Biochemist: The target is a DUF4364 family protein, or possibly one domain of it, from a Candidatus Bathyarchaeota archaeon.

Target sequence: MKRRRSTLEIYIDILKKVSLGVGKPTNLMYKTNLSWLSLNRALRSLISQGLIIVVEKDGKRFYRITEDGRRVLEQLERAKKLLLA

Starting antibody Fv, with heavy (HC) and light (LC) chains: VH: EVQLQESGPSLVKPSQTLSLTCSVTGDYVSFFYWSWIRKFPGNKLEYMGYIDFEGDTVYHPSLKSRISITRDTSKNQYYLQLNSVTTEDTATYYCARAPLNYWGQGTSVTVSS VL: DIVLTQSPATLSVTPGDSVSLSCRASQSIIKTLHWYQQKSHESPRLLIKYTNRSMSGIPSRFSGSGSGTDFTLSINSVETEDFGMYFCQQGYEVPFTFGGGTKLEIK

Predicted complex (target, then binder):
């Protein structure tokens, strides 16, 4: 039985993947194992919070992590490590 | 505190290359997004482009054929190069850190024979 | 390009008046709209980011609202120090774009 991920777990996964250079929408969908609808809903929330930004270059669209996004990711990963220790 | 300061010539002749330096203190050019913005006579602002923490650049489409943004992480500086300038490139040039909450003082550049 | 249209181009007011500045985007930018103030001989100053998040040290008389394509900067009881240029900027998509500005001037 597959366990559904929480919204927070989804955000951490997206932020992590984008911070590692997975910025193309189709590749990000594949690497996060999200439907297109779920990915876009999460991305809109992350964009509105200033954690992810859209970059358009040569007619192609990418997602990139912002300064705030990197700081939030670091704090979330730090908290996760403390809870699992 | 983060501080940015532009430097470079105040007068450039048409067809020459405009070269500007942004010196950064209080933070590292190897992090964040570092931008160039210009303000034309008449109070129009144009976002020219940025260099990111990986050294990748994104430019305004109208400038793409003549603009270059580079950095030197050892000097904690980043640079604007604008080729083949005309009088229409006369503006005040600013360096800024995204999300554009830290700006330099601006440097006025006139393109004139 | 995402075009931002600011209106009015000029606002002439007396100190103590309350005003609203409009910024309209050519497409939805969700809430990624930022407001700047620029006084004569100064660099632009970020007032409000992401529609309604005031920067540290910005007087409470400044507030922002809106969503999608329509955004407003409100200044309750304008003070003499508030006169100058105001610009909106979309932070939705790089390359960023700015509005044409609204000049706030004394009547």
């Amino acid at each position: 039985m597959k366990r559904r991920r929480s919204t927070l777990e989804i955000y951490i996964d997206i932020l992590k993947k984008v911070s590692l250079g997975v910025g193309k929408p189709t590749n990000l969908m594949y690497k996060t194992n999200l439907s297109w609808l779920s990915l876009n809903r999460a991305l809109r929330s992350l964009i509105s919070q200033g954690l992810i930004i859209v970059v358009e270059k040569d007619g192609k669209r990418f997602y990139r992590i912002t300064e705030d996004g990197r700081r939030v990711l670091e704090q979330l990963e730090r908290a996760k490590k403390l809870l699992l220790a | 505190e983060v501080q940015l300061q532009e430097s470079g010539p105040s007068l450039v002749k048409p067809s020459q290359t405009l070269s500007l330096t942004c010196s950064v203190t209080g933070d590292y050019v190897s992090f964040f997004y570092w931008s160039w913005i210009r303000k034309f006579p008449g109070n129009k602002l144009e976002y020219m482009g940025y260099i990111d923490f990986e050294g990748d650049t994104v430019y305004h489409p109208s400038l793409k054929s003549r603009i270059s943004i580079t950095r030197d992480t050892s000097k904690n500086q980043y640079y604007l190069q604008l080729n083949s300038v005309t009088t229409e490139d006369t503006a005040t040039y600013y360096c800024a850190r995204a999300p554009l909450n830290y700006w330099g003082q601006g440097t006025s550049v006139t393109v004139s024979s | 390009d995402i075009v931002l249209t600011q209106s009015p181009a000029t606002l002439s007011v007396t100190p103590g008046d309350s005003v609203s500045l409009s910024c309209r985007a050519s497409q939805s930018i969700i809430k990624t709209l930022h407001w700047y103030q620029q006084k004569s001989h100064e660099s632009p100053r970020l007032l409000i980011k992401y529609t309604n998040r005031s920067m540290s040290g910005i007087p409470s008389r400044f507030s922002g609202s809106g969503s999608g394509t329509d955004f407003t900067l409100s200044i309750n009881s304008v003070e003499t120090e508030d006169f100058g240029m105001y610009f909106c900027q979309q932070g939705y998509e790089v390359p960023f774009t700015f509005g044409g500005g609204t000049k706030l001037e004394i009547k």

Where is the site?

Structural biologist: It covers the target's strands around Ile53 to Lys57 and Arg61 to Ile65, plus the flanking helices. Numbering runs sequentially along each chain, without an antibody scheme. All structures and effects here are computed, and none is confirmed by experiment.

Biochemist: What does HC Val58Tyr do, in CDR-H2?

Structural biologist: Predicted affinity falls sharply. Valine rests against target Val55, whereas the tyrosine variant cannot be placed reliably. The ring may be too bulky for that spot.

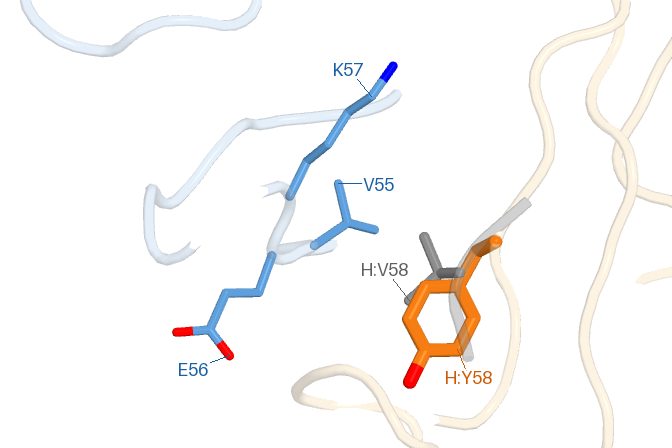
HC Val58Tyr near target Val55, Glu56 and Lys57, with the old side chain gray, the new one orange and the target blue. These views use one predicted model apiece and draw its polar contacts as dashes; the text counts only contacts that most of the models share.

Biochemist: And HC Val58Ala?

Structural biologist: It ranks worse than the start, also with an uncertain binding mode. Alanine probably falls short of target Val55, so this position seems to need a medium-sized hydrophobic group.

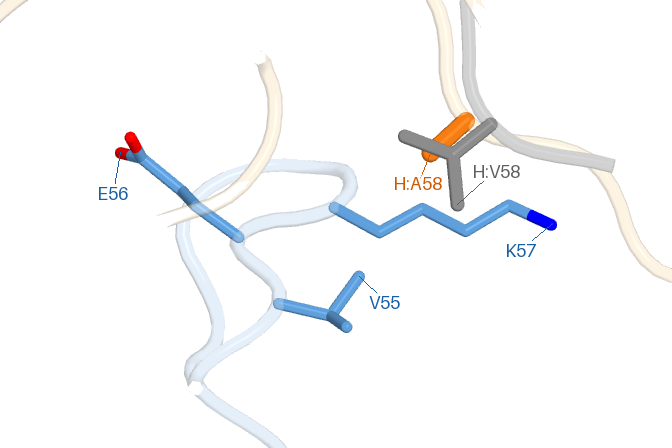
HC Val58Ala near target Val55, Glu56 and Lys57.

Biochemist: What about LC Gly91Asn, in CDR-L3?

Structural biologist: The predicted effect is strongly negative. Glycine only grazes target Ile53, and with asparagine no dependable complex emerges. There may be no room for a side chain, or the loop may need glycine's flexibility.

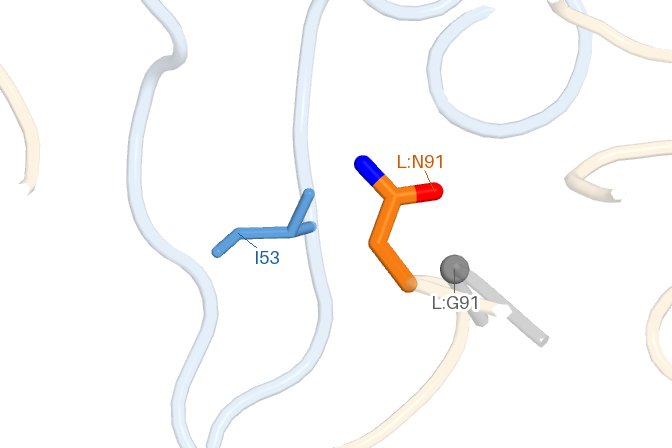
LC Gly91Asn near target Ile53.

Biochemist: Suppose HC Val58Tyr comes with LC Ile30Leu, in CDR-L1?

Structural biologist: The pair ranks far worse. The original residues lie against target Val55 and Arg44 respectively, but the variant's placement is uncertain. Tyrosine alone does similar damage, so leucine's effect is unknown.

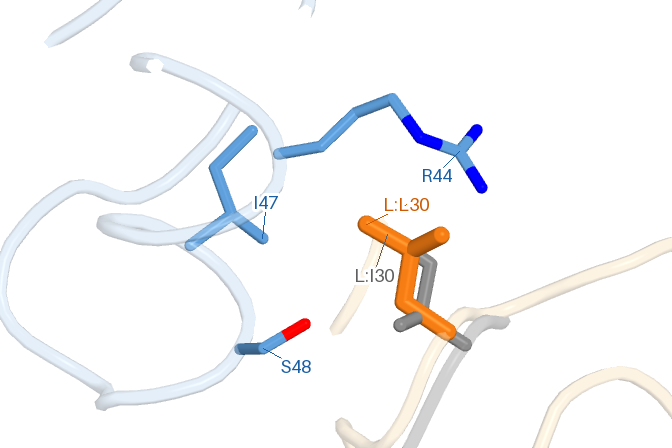
LC Ile30Leu near target Arg44, Ile47 and Ser48.

Biochemist: And HC Val58Tyr with HC Ala98Ser, in CDR-H3?

Structural biologist: Predicted affinity again falls steeply, with no trustworthy arrangement. HC Ala98 has no stable target contact to begin with, and tyrosine could account for the whole loss.

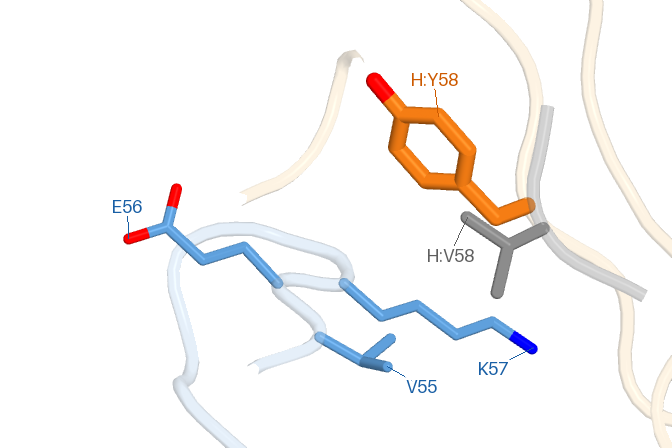
HC Val58Tyr near target Val55, Glu56 and Lys57.

Biochemist: How do HC Ser30Thr and Phe31Lys fare together, in CDR-H1?

Structural biologist: They rank better, and this variant becomes the running best. Neither position touches the target consistently before or after, so contacts don't explain the gain, and neither change can be credited alone.

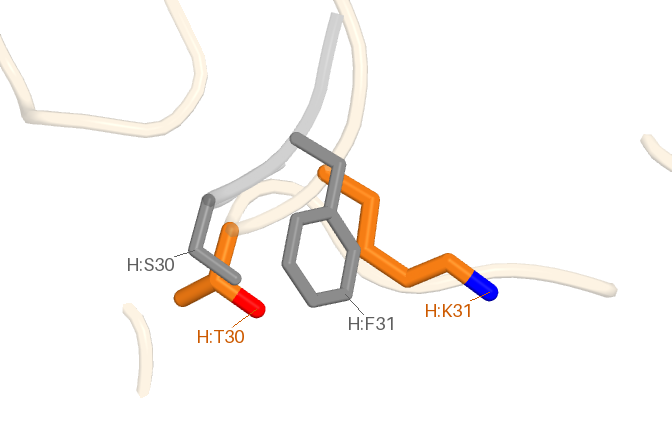
HC Ser30Thr and Phe31Lys, with no target residue close enough to draw.

Biochemist: On that background, what does LC Lys31Asn do in CDR-L1?

Structural biologist: Predicted affinity rises, and the change is kept. Lysine has no lasting contact, while asparagine nestles against target Ser48 and hydrogen-bonds to its backbone. LC Arg53 also gains a bond to that backbone, though LC Thr32 leaves target Ile47. The short amide seems well suited to this helix end.

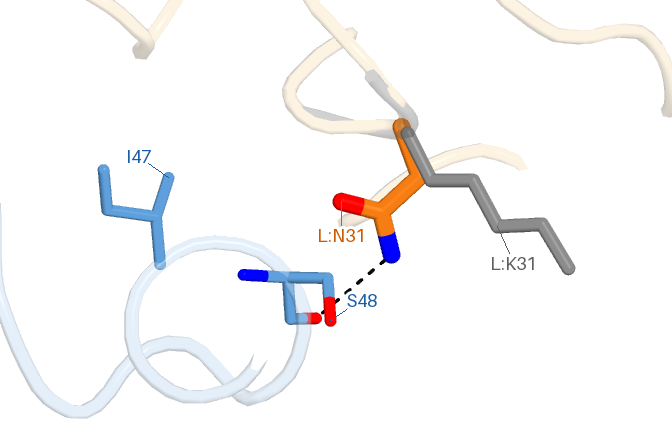
LC Lys31Asn near target Ile47 and Ser48.

Biochemist: What happens with HC Val58Tyr in this design?

Structural biologist: It ranks far below the running best. Valine here touches target Val55 and Lys57, and tyrosine again leaves the binding mode unresolved. The changes elsewhere don't appear to make room for it.

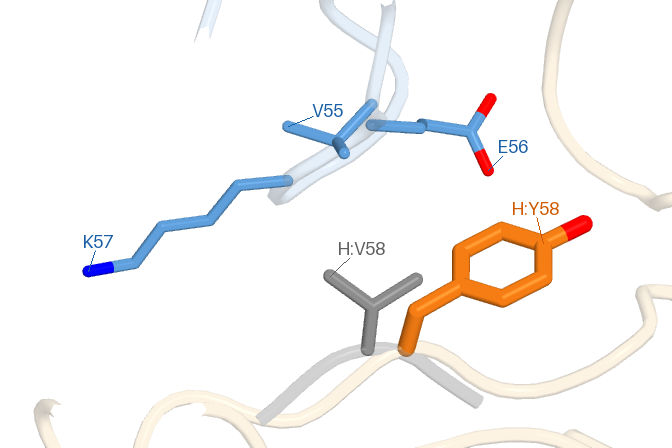
HC Val58Tyr near target Val55, Glu56 and Lys57.

Biochemist: And the neighboring change, HC Thr57Asp?

Structural biologist: The predicted effect is neutral, so threonine stays. Both residues make a backbone hydrogen bond with target Lys57, and aspartate adds a salt bridge to it. That attraction may only repay the cost of shedding water from the charges.

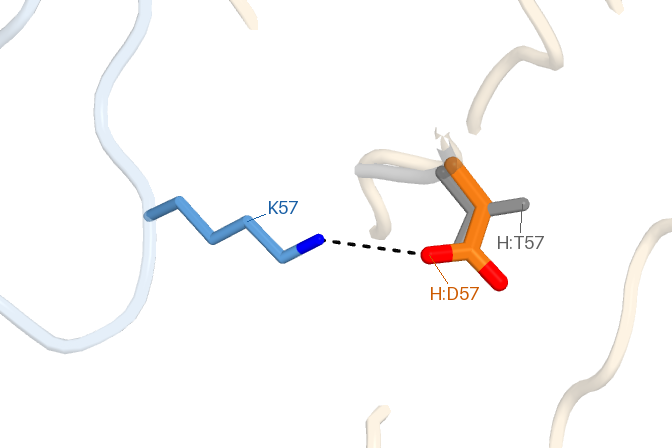
HC Thr57Asp near target Lys57.

Biochemist: What about HC Arg97Tyr, in CDR-H3?

Structural biologist: It ranks about level, and arginine is retained. A salt bridge to target Glu67 gives way to a glancing touch, suggesting that this charge pair contributes little.

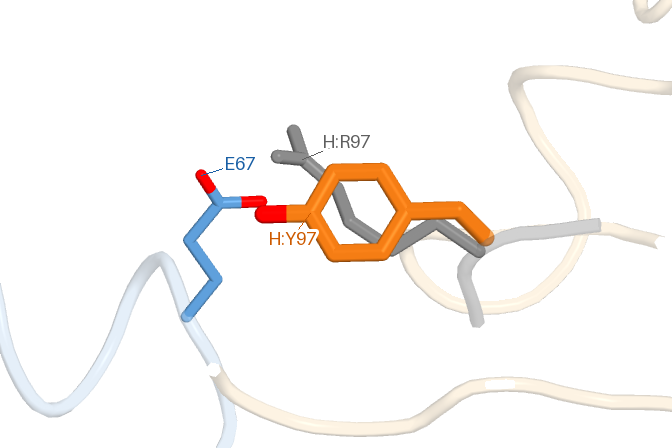
HC Arg97Tyr near target Glu67.

Biochemist: How does LC Glu93Leu do, in CDR-L3?

Structural biologist: The predicted effect is positive, giving a new running best. Glutamate lies against target Val54 and Glu56 and forms a salt bridge with Arg61, but its charge sits close to that of Glu56. Leucine packs against all of these and target Val55. Relieving the repulsion and covering the strand probably outweigh losing both the salt bridge and the LC Arg53 bond to target Ser48.

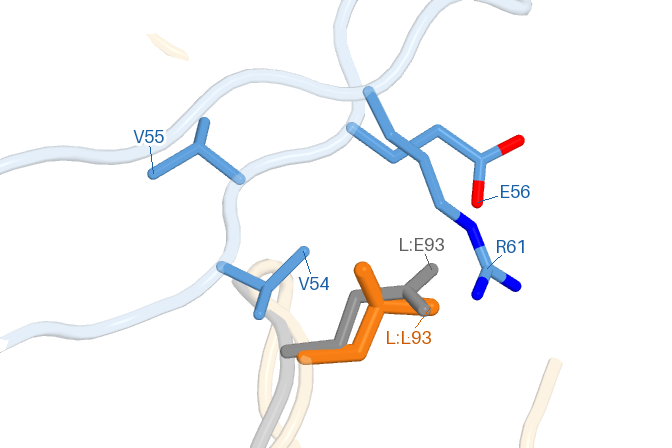
LC Glu93Leu near target Val54, Val55, Glu56 and Arg61.

Biochemist: And LC Tyr92Asp, next door?

Structural biologist: Predicted affinity falls a long way. Tyrosine covers target Ile47, while the aspartate variant has no convincing placement. A small charged group is probably a poor partner for that hydrophobic side chain.

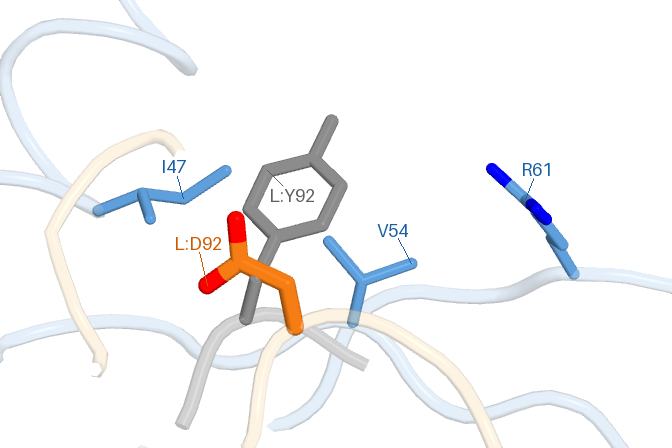
LC Tyr92Asp, laid onto the earlier design's pose, near target Ile47, Val54 and Arg61.

Biochemist: What does HC Phe32Tyr do, in CDR-H1?

Structural biologist: The ranking hardly moves, and phenylalanine stays. Either ring leans on target Glu67, and the added hydroxyl finds no evident partner.

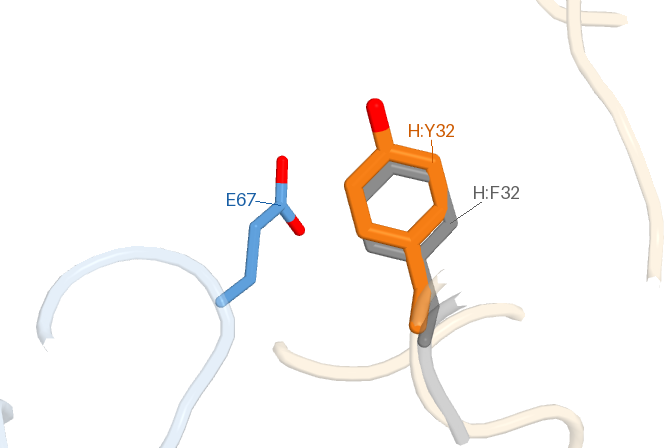
HC Phe32Tyr near target Glu67.

Biochemist: And HC Tyr33Gln, in the same loop?

Structural biologist: That ranks worse. Tyrosine packs against target Ile53 and hydrogen-bonds to the backbone of Ile65, whereas glutamine only brushes them. LC Ile30 gains contact with target Ile47 and LC Arg53 regains its bond to target Ser48, but these apparently cannot replace the ring and hydroxyl.

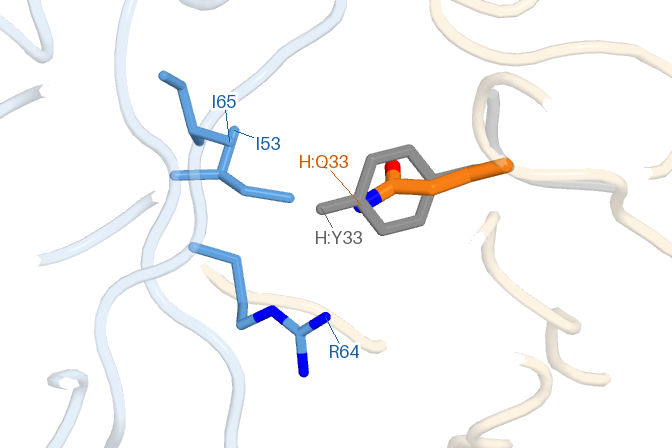
HC Tyr33Gln near target Ile53, Arg64 and Ile65.

Biochemist: What about LC Leu93Phe?

Structural biologist: Predicted affinity falls. Phenylalanine keeps leucine's contacts with target Val54 and Arg61 but loses Val55 and Glu56. Hydrophobicity alone seems insufficient, with a branched side chain fitting the strand better than a flat ring.

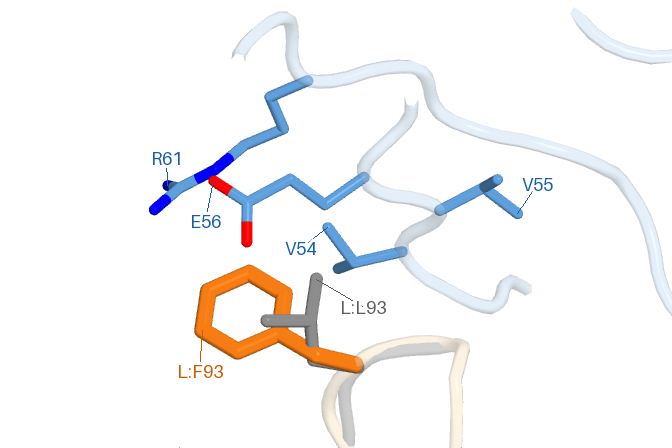
LC Leu93Phe near target Val54, Val55, Glu56 and Arg61.

Biochemist: How does LC Tyr92Lys fare?

Structural biologist: Its predicted effect is negative. Packing on target Ile47 disappears, although the lysine's backbone hydrogen-bonds to that of target Val54 and LC Arg53 bonds to target Ser48 again. Since either charge ranks below tyrosine, the ring's cover of Ile47 is probably what matters.

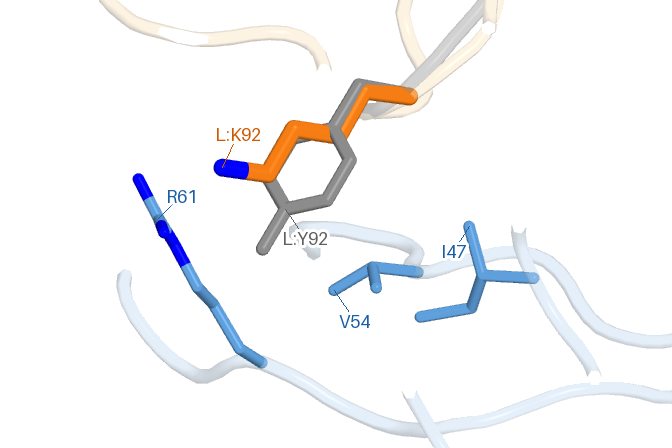
LC Tyr92Lys near target Ile47, Val54 and Arg61.

Biochemist: And HC Phe53Lys, in CDR-H2?

Structural biologist: Predicted affinity is essentially unchanged, so phenylalanine remains. The ring lies against target Arg64, while lysine lies against target Arg70 despite their like charges. The LC Arg53 bond to target Ser48 also returns. The position seems tolerant, perhaps because water screens the repulsion.

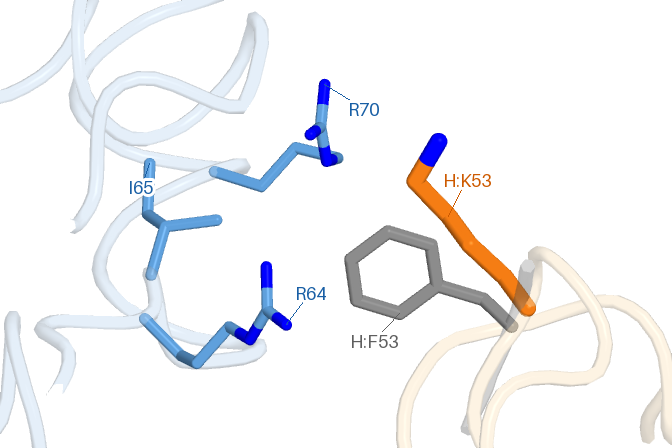
HC Phe53Lys near target Arg64, Ile65 and Arg70.

Biochemist: Which design is best overall?

Structural biologist: The one carrying HC Ser30Thr and Phe31Lys with LC Lys31Asn and Glu93Leu. It ranks far better than the start, and its interface is predicted with confidence.

Its sequence: VH: EVQLQESGPSLVKPSQTLSLTCSVTGDYVTKFYWSWIRKFPGNKLEYMGYIDFEGDTVYHPSLKSRISITRDTSKNQYYLQLNSVTTEDTATYYCARAPLNYWGQGTSVTVSS VL: DIVLTQSPATLSVTPGDSVSLSCRASQSIINTLHWYQQKSHESPRLLIKYTNRSMSGIPSRFSGSGSGTDFTLSINSVETEDFGMYFCQQGYLVPFTFGGGTKLEIK

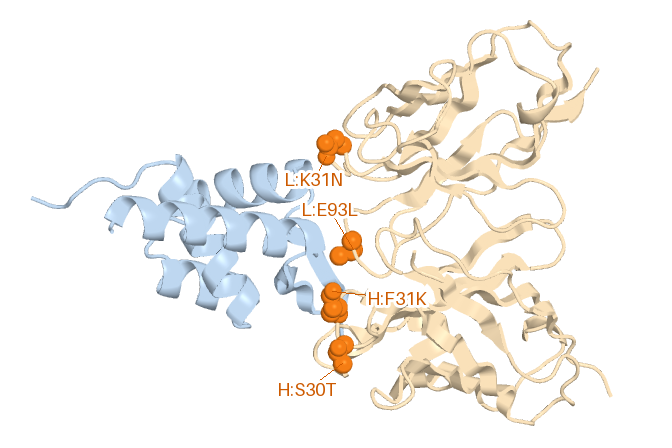
The whole final complex, with the target pale blue, the binder pale orange and side chains that differ from the start as orange spheres.

Biochemist: So what does this target want from a binder?

Structural biologist: The predictions favor closely fitted hydrophobic groups along the target strand from Ile53 to Glu56: valine at HC 58, leucine at LC 93, and tyrosine at HC 33, which also bonds to the target backbone. On the adjacent helix, they favor tyrosine at LC 92 over target Ile47 and asparagine at LC 31 against target Ser48. Threonine and lysine at HC 30 and 31 help as a pair, for unclear reasons.

Other modelled contacts go untested. LC Val94 pairs its backbone with target Val54 and Glu56, HC Asp52 and Glu54 form salt bridges with target Arg64, and framework HC Lys64 forms one with target Asp58.

Adding a salt bridge at HC 57 or removing one at HC 97 makes little predicted difference. The predictions argue against tyrosine or alanine at HC 58, glutamine at HC 33, asparagine in place of LC Gly91, either charge at LC 92, and glutamate or phenylalanine at LC 93.